Substitutions in a minibinder against a Micromonospora ferredoxin

The target is the ferredoxin subunit of the bifunctional 3-phenylpropionate/cinnamic acid dioxygenase from Micromonospora sp. KC606.

Target sequence: MIRVCPVSALSPGESLRVDAEPPIAVFHTEDGEILAIDDTCTHQDASLADGWLEGCEVECPLHGSRFNLRTGRVDAPPAKKPVRTHDVVIEDDHIYVELSDEEPNLPPGVTLGSRS

Starting binder: SLLKMLQRRRRQKAPQVYHILAKNGPGDPEVEAVLKKILAFPKNKRPSEEDLEELIADAKKVAEKMGKKDVLEKVEKIFEEVKKIHAEVEAAQ

Structure prediction before any mutation:
């Protein structure tokens, strides 16, 4: 598991880019859920942690694709492929992420290990 | 609004510094001191540019003491992002 930060460090409405390959986005929704998805939009190279968080959806800041944070599915185009979701574990008031073993859906021109 | 998004991104930089330091220096007393400073920010208060700069200066000193060049580079990158966001916030007002 990746140790992220205390819950108190990530307030409702906030998100954080986790240092992983590929990078992971963690969201604390206004409803109190803490959810994790791949950070890289599947349409083009943009960070979803920098996007518009509304309810349990995030809108990519580049072209406005929307992703469901619970399922990783695309809720609005132009993205067509889902992002992976990752398990979030809260232990001792700390956020941990257990990475999915599925292959990520990366946009054209993005490869694993090209990001730090 | 754009201003709200920029302010949210700025607030996220303190927990991002937390994550980098905690991942790379667990149990180090100087790391723990910086982590404690990060946790002391009120959950609904935006840290000022000065507050973030102070945190990052502390984090840089700790990263240098660790001798881990990649950790220092990640902390420095976060600092540059904070400066960029601050400029964008000023321009959006």
């Amino acid at each position: 598991m990746i140790r992220v930060c205390p819950v108190s460090a990530l307030s409702p409405g906030e998100s954080l880019r986790v240092d992983a390959e590929p990078p992971i986005a963690v969201f604390h929704t206004e409803d109190g859920e803490i959810l994790a998805i791949d950070d890289t939009c599947t349409h083009q190279d943009a960070s979803l942690a920098d996007g518009w968080l509304e309810g349990c959806e995030v809108e990519c800041p580049l072209h406005g694709s929307r992703f469901n944070l619970r399922t990783g599915r695309v809720d609005a185009p132009p993205a067509k492929k889902p992002v992976r979701t990752h398990d979030v574990v809260i232990e001792d008031d700390h956020i941990y992420v257990e990475l999915s073993d599925e292959e990520p859906n990366l946009p054209p021109g993005v490869t694993l290990g090209s990001r730090s | 609004s754009l201003l709200k998004m920029l302010q949210r991104r700025r607030r996220q930089k303190a927990p991002q510094v937390y994550h980098i330091l905690a991942k790379n220096g667990p149990g180090d007393p100087e790391v723990e001191a910086v982590l404690k400073k990060i946790l002391a920010f009120p959950k609904n208060k935006r840290p000022s540019e000065e507050d973030l700069e102070e945190l990052i200066a502390d984090a840089k000193k700790v990263a240098e003491k660790m001798g881990k060049k990649d950790v220092l580079e990640k902390v420095e990158k976060i600092f540059e992002e904070v400066k960029k966001i601050h400029a964008e916030v000023e321009a959006a007002q």

Every structure here is computed, and the effect of each substitution is predicted rather than measured.

The first mutant combines Q12D in the binder's first helix with K74N in its fourth. The starting design cannot be placed reliably on the target, so neither old residue has known partners. The mutant ranks lower. Its placement is just as uncertain, leaving no contacts to explain the result, and the start remains the working design.

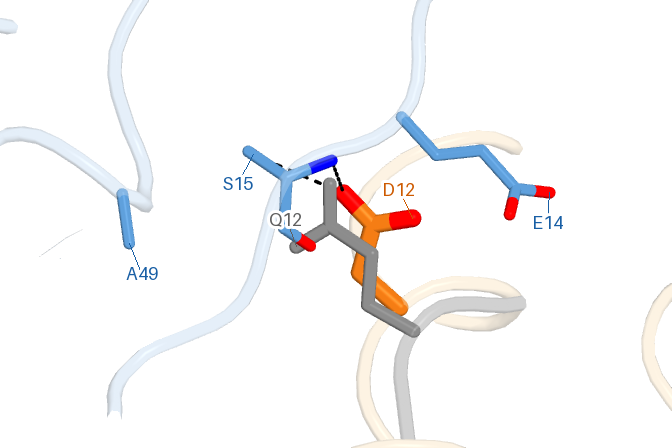
Q12D near target Glu14, Ser15 and Ala49, with the old side chain gray, the new one orange and target residues blue. The close-ups each come from a single predicted structure, whose polar contacts are dashed; the text goes by what most predictions agree on, which may be fewer bonds.

M5W and H19K alter two first-helix residues, again without known partners. The predicted effect is negative. No dependable binding mode emerges to show why, and both are dropped.

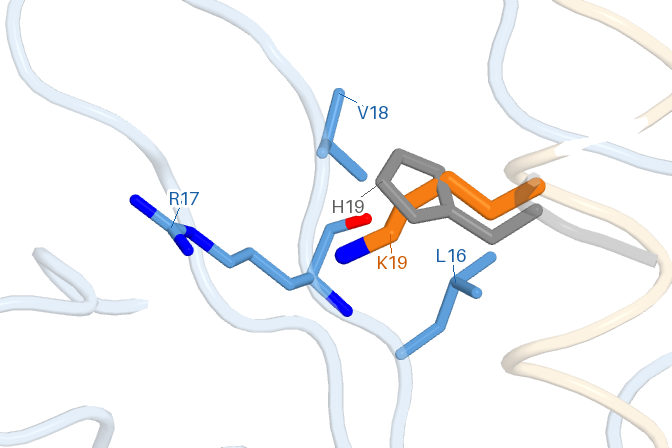
H19K near target Leu16, Arg17 and Val18, with the old binder overlaid on the new pose.

P15V and Q16E change neighbors in the same helix, whose contacts are likewise undefined. This mutant ranks higher and becomes the working design. The binder now has a credible position: its Val15 nestles against target Cys5, Ala9 and Leu16, while its Glu16 grazes target Leu16 and Arg17. Removing a proline probably regularizes the helix, and valine suits the nonpolar patch, though either substitution could contribute.

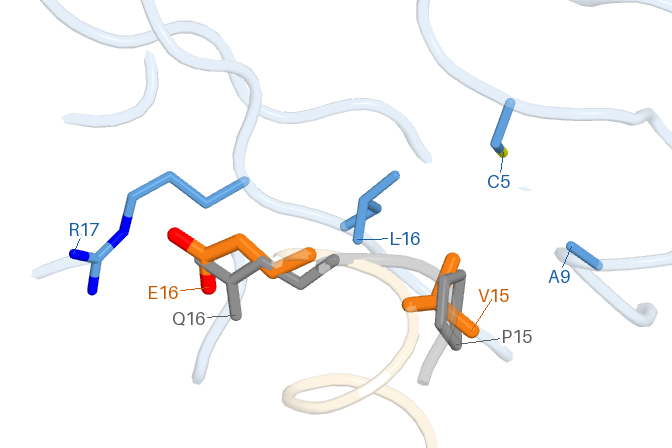
P15V and Q16E with target Cys5, Ala9, Leu16 and Arg17.

Next come Y18K and K23L. Binder Tyr18 rests against target Cys5 and Pro6, and binder Lys23 forms a salt bridge with target Asp19 and a hydrogen bond to its backbone. The pair is predicted to weaken binding greatly and is discarded. The binding mode becomes uncertain, plausibly because a charge replaces a ring on a nonpolar surface while leucine cannot pair with an acid.

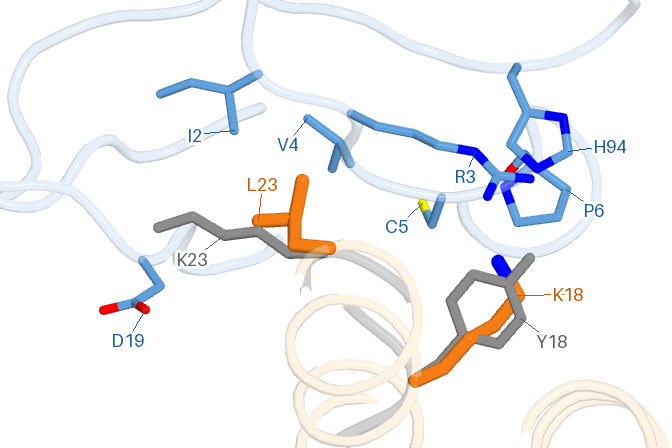
Y18K and K23L overlaid on the earlier pose, near target Cys5, Pro6 and Asp19.

Q12S shortens a binder residue that hydrogen-bonds to the side chain and backbone of target Ser15, and P42K replaces a second-helix proline with no consistent partner. The mutant ranks far higher, and both substitutions enter the working design. Binder Ser12 keeps only the backbone bond. Binder Lys42 lies against target Ala9, hydrogen-bonds to that residue's backbone and to Ser11, and forms a salt bridge with Glu14. Binder Glu16 also settles against target Arg17, though binder Glu81 comes near the like-charged target Asp50. The lysine's new foothold is the likeliest source of the gain, but it is not tested alone.

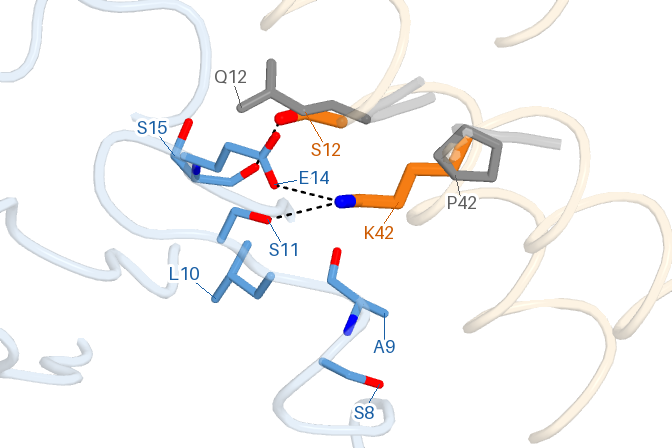
Q12S and P42K with target Ala9, Ser11, Glu14 and Ser15.

The next mutant carries M5Y, K13Y and E16D. Binder Met5 leans on target Trp52, while binder Lys13 and Glu16 form salt bridges with target Asp50 and Arg17, respectively. The predicted effect is strongly negative, and the working design stands. The binder shifts: its Tyr5 still meets target Trp52, both new tyrosines hydrogen-bond to target Asp50, and its Asp16 bonds to the backbone of target Arg17. Hydrogen bonds seem a poor exchange for the salt bridges, and binder Lys42 also loses target Ser11.

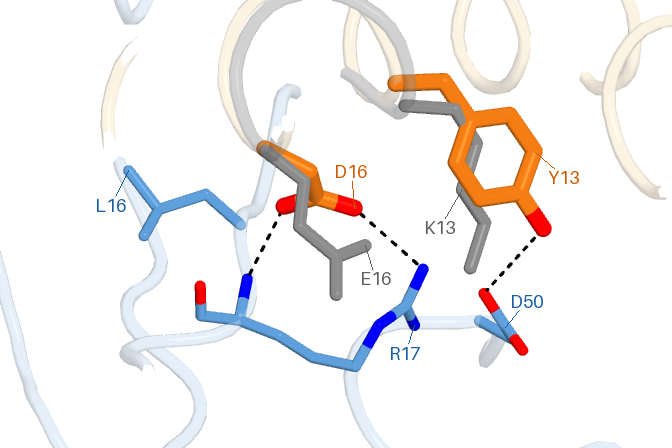
E16D and K13Y with target Leu16, Arg17 and Asp50.

R8M, E16I and H19Y all fall in the first helix. Binder Arg8 lies along target Glu14, and binder Glu16 pairs with target Arg17. Binder His19 touches target Val18 and Asp19 and hydrogen-bonds to the backbone of target Val4 and Asp19. The mutant ranks much lower and is set aside. Met8 now touches target Gly13, Ile16 touches target Leu16, and Tyr19 covers target Val4, Leu16 and Val18. The histidine's backbone bonds vanish, as do that of binder Lys23 and the Glu16 salt bridge, suggesting that nonpolar packing cannot replace these polar links.

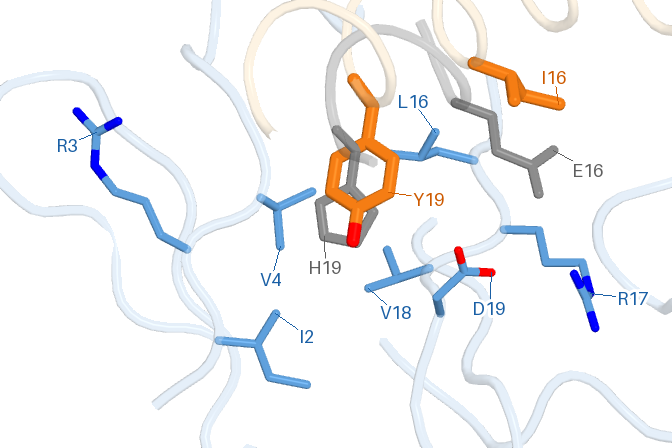
H19Y and E16I with target Val4, Leu16, Arg17, Val18 and Asp19.

K42I replaces the binder lysine that engages target Ala9, Ser11 and Glu14, while E73K changes a fourth-helix residue with no regular target contact. Together they are predicted to destabilize the complex severely, so neither is kept. The binder can no longer be placed with confidence. Isoleucine's inability to make the lysine's polar bonds is the more obvious suspect.

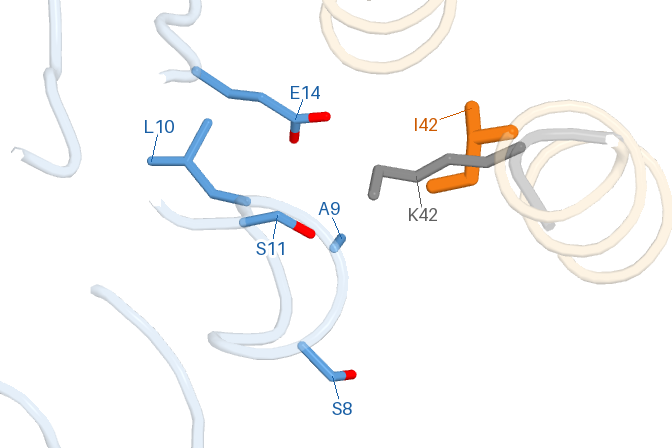
K42I overlaid on the earlier pose, near target Ala9, Ser11 and Glu14.

E16N neutralizes the binder's partner for target Arg17, and E81Y removes the binder acid near target Asp50. The mutant ranks far below the working design. Tyr81 finds no lasting partner, Asn16 bonds to the backbone of target Arg17 without a salt bridge, and binder Val15 slips off target Cys5. Any relief of repulsion appears outweighed. Since aspartate, isoleucine and asparagine all accompany losses at position 16, glutamate's length and charge may both matter.

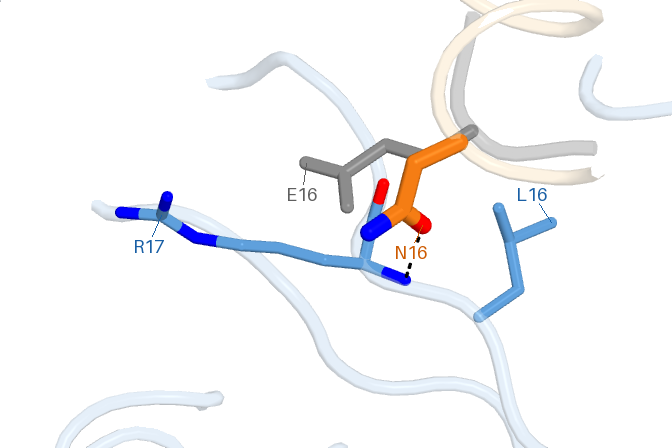
E16N with target Leu16 and Arg17.

In the mutant with R9I and K23M, the replaced binder residues are Arg9, which just brushes target Asp50, and Lys23, which grips target Asp19. Predicted binding weakens sharply, and the pair is rejected. Ile9 makes no persistent contact, and Met23 only skims target Ile2, Arg3 and Asp19. Methionine has roughly lysine's reach, so the missing charged amine is a likely cause.

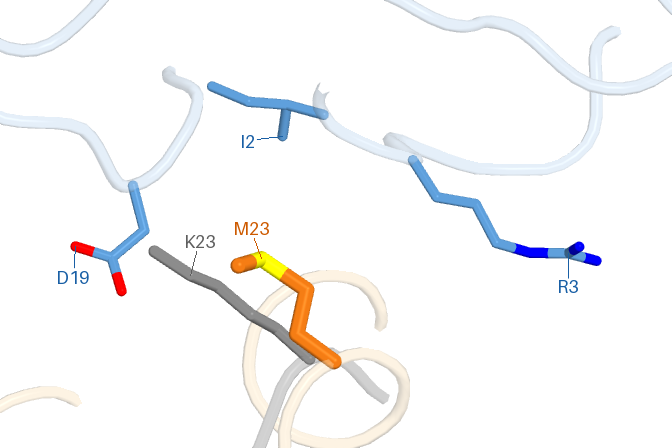
K23M with target Ile2, Arg3 and Asp19.

S12Q restores the original glutamine where binder Ser12 bonds to the backbone of target Ser15. It comes with A22Q and E54K, in the first and third helices, where neither old residue regularly touches the target. The predicted effect is positive, and all three join the working design. Gln12 packs against target Glu14 and Ser15 and bonds to both the backbone and side chain of that serine. Gln22 reaches target Arg3 and hydrogen-bonds to target His94, while Lys54 stays out of the interface. Binder Glu81 also no longer sits near target Asp50. The longer polar side chains probably help by spanning gaps, though their shares cannot be separated.

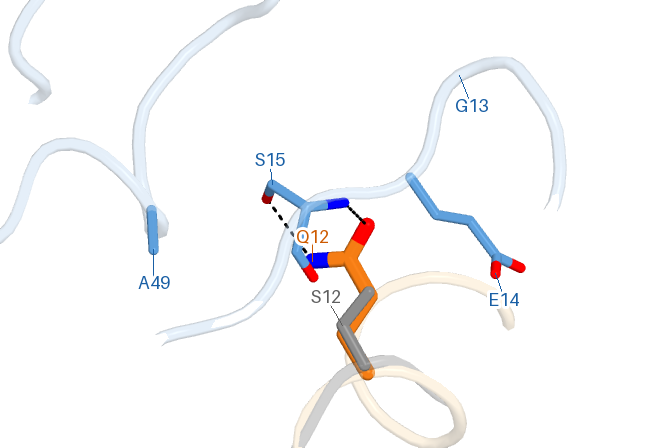
S12Q with target Gly13, Glu14, Ser15 and Ala49.

Q12M and Q22R replace those glutamines, which bond to target Ser15 and His94, and K42R replaces the binder's link to target Ala9, Ser11 and Glu14. The mutant ranks far lower and is not retained. No reliable binding mode survives. Methionine lacks glutamine's hydrogen-bonding amide, and arginine at 22 might be repelled by target Arg3, but the cause remains unresolved.

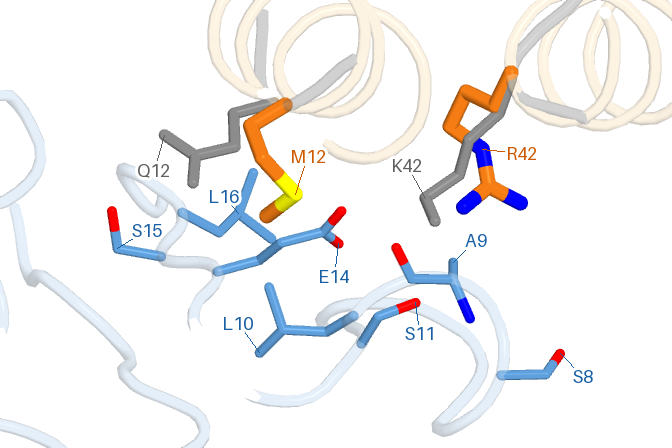
K42R and Q12M overlaid on the earlier pose, near target Ala9, Ser11, Glu14 and Ser15.

R8K, Y18W and K74L follow. Binder Arg8 contacts target Glu14, binder Tyr18 covers target Cys5 and Pro6, and binder Lys74 now forms a salt bridge with target Asp19. The predicted effect is large and negative, so the working design is unchanged. The binder's position becomes doubtful. Leucine cannot keep the salt bridge, and tryptophan may be too bulky for the tyrosine's site.

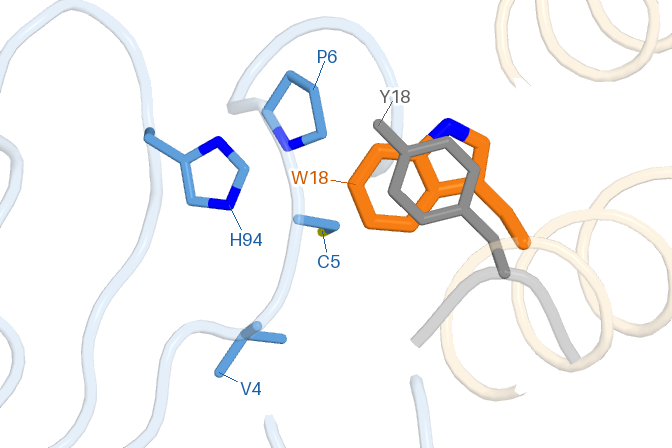
Y18W with target Val4, Cys5, Pro6 and His94.

M5A trims the binder side chain resting on target Trp52, and K23D reverses the charge paired with target Asp19. These substitutions are predicted to destabilize the complex greatly and are dropped. With no trustworthy placement, the reason is a chemical inference: acid would face acid, and alanine offers the tryptophan little surface.

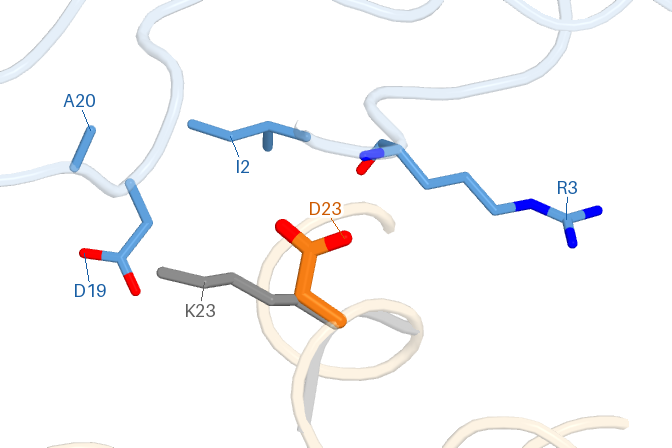
K23D overlaid on the earlier pose, near target Ile2, Arg3, Asp19 and Ala20.

H19K and K23A alter residues a helical turn apart. Binder His19 now bonds to the backbone of target Arg3, Val4 and Asp19, and binder Lys23 holds that same aspartate. The mutant ranks much lower and is discarded. Its binding mode is unclear. A flexible lysine probably cannot reproduce the bonding geometry of the histidine ring, and alanine supplies no charge.

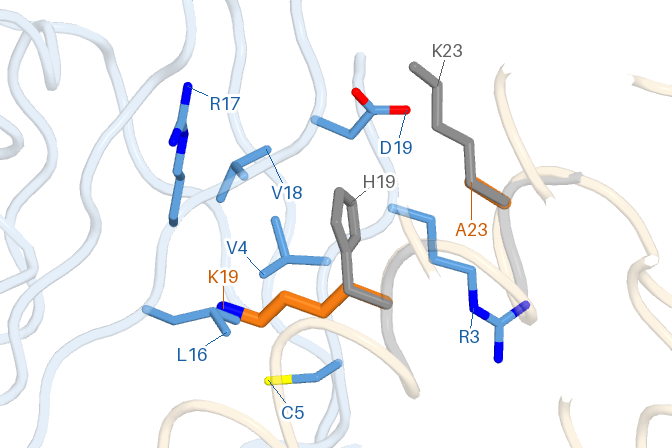
H19K and K23A overlaid on the earlier pose, near target Arg3, Val4, Val18 and Asp19.

Another mutant combines K23R, L39G and K42S. Binder Lys23 pairs with target Asp19, binder Leu39 lightly touches target Ala9, and binder Lys42 engages target Ala9, Ser11 and Glu14. Binding is predicted to be far weaker, and the working design stays. Again the binder has no dependable position. Serine is probably too short to stand in for lysine, and glycine may loosen the second helix, so the arginine cannot be judged separately.

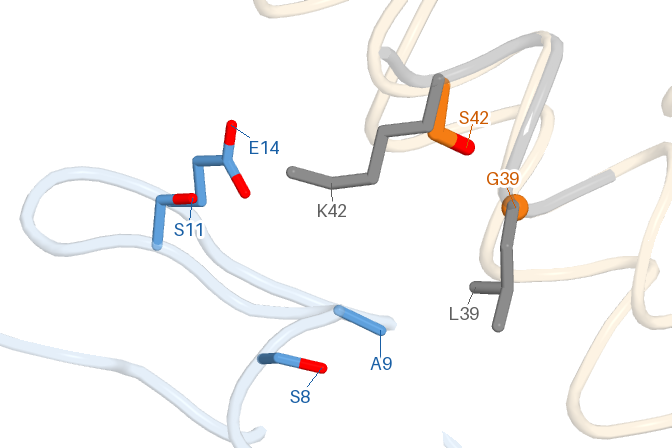
K42S and L39G overlaid on the earlier pose, near target Ser8, Ala9, Ser11 and Glu14.

The best design overall carries P15V, Q16E, A22Q, P42K and E54K, with Gln12 back as it began. It ranks far above the start, and its interface is predicted with confidence.

Final binder: SLLKMLQRRRRQKAVEVYHILQKNGPGDPEVEAVLKKILAFKKNKRPSEEDLEKLIADAKKVAEKMGKKDVLEKVEKIFEEVKKIHAEVEAAQ

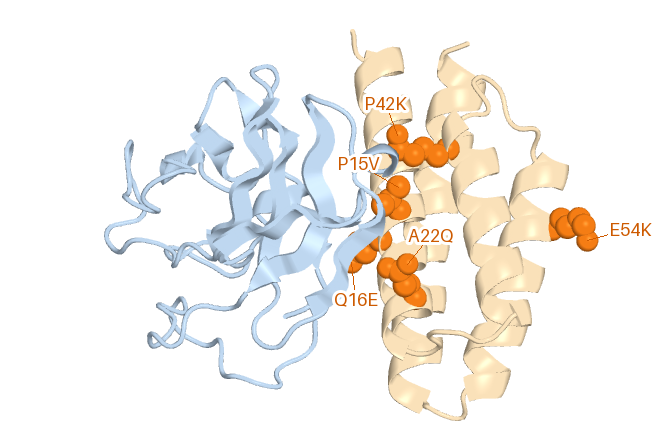
The final complex, with the target pale blue, the binder pale orange and side chains that differ from the start as orange spheres.

The predictions favor a binder whose first helix carries most of the interface, with modest nonpolar patches among specific polar bonds. For packing, they favor valine at binder position 15 against target Cys5 and Leu16, tyrosine at 18 over target Cys5 and Pro6, and methionine at 5 on target Trp52. For hydrogen bonding, they favor histidine at 19 against the target backbone and glutamines at 12 and 22 reaching target Ser15 and His94, although serine at 12 is tolerated.

The target's acids are best met by positive side chains: binder Lys23 and Lys74 at target Asp19, binder Lys42, Arg8 and Arg11 at target Glu14, and binder Lys13 and Arg9 at target Asp50. Glutamate is favored at binder position 16, beside target Leu16 and Arg17. Because substitutions always come in groups, each preference is an inference. Taken together, the predictions argue against prolines at 15 and 42, shorter or uncharged residues at 16, and replacing His19 or Tyr18. Most consistently, they argue against giving up the lysines at 23 and 42, where even mutants that keep the charge with arginine fare poorly.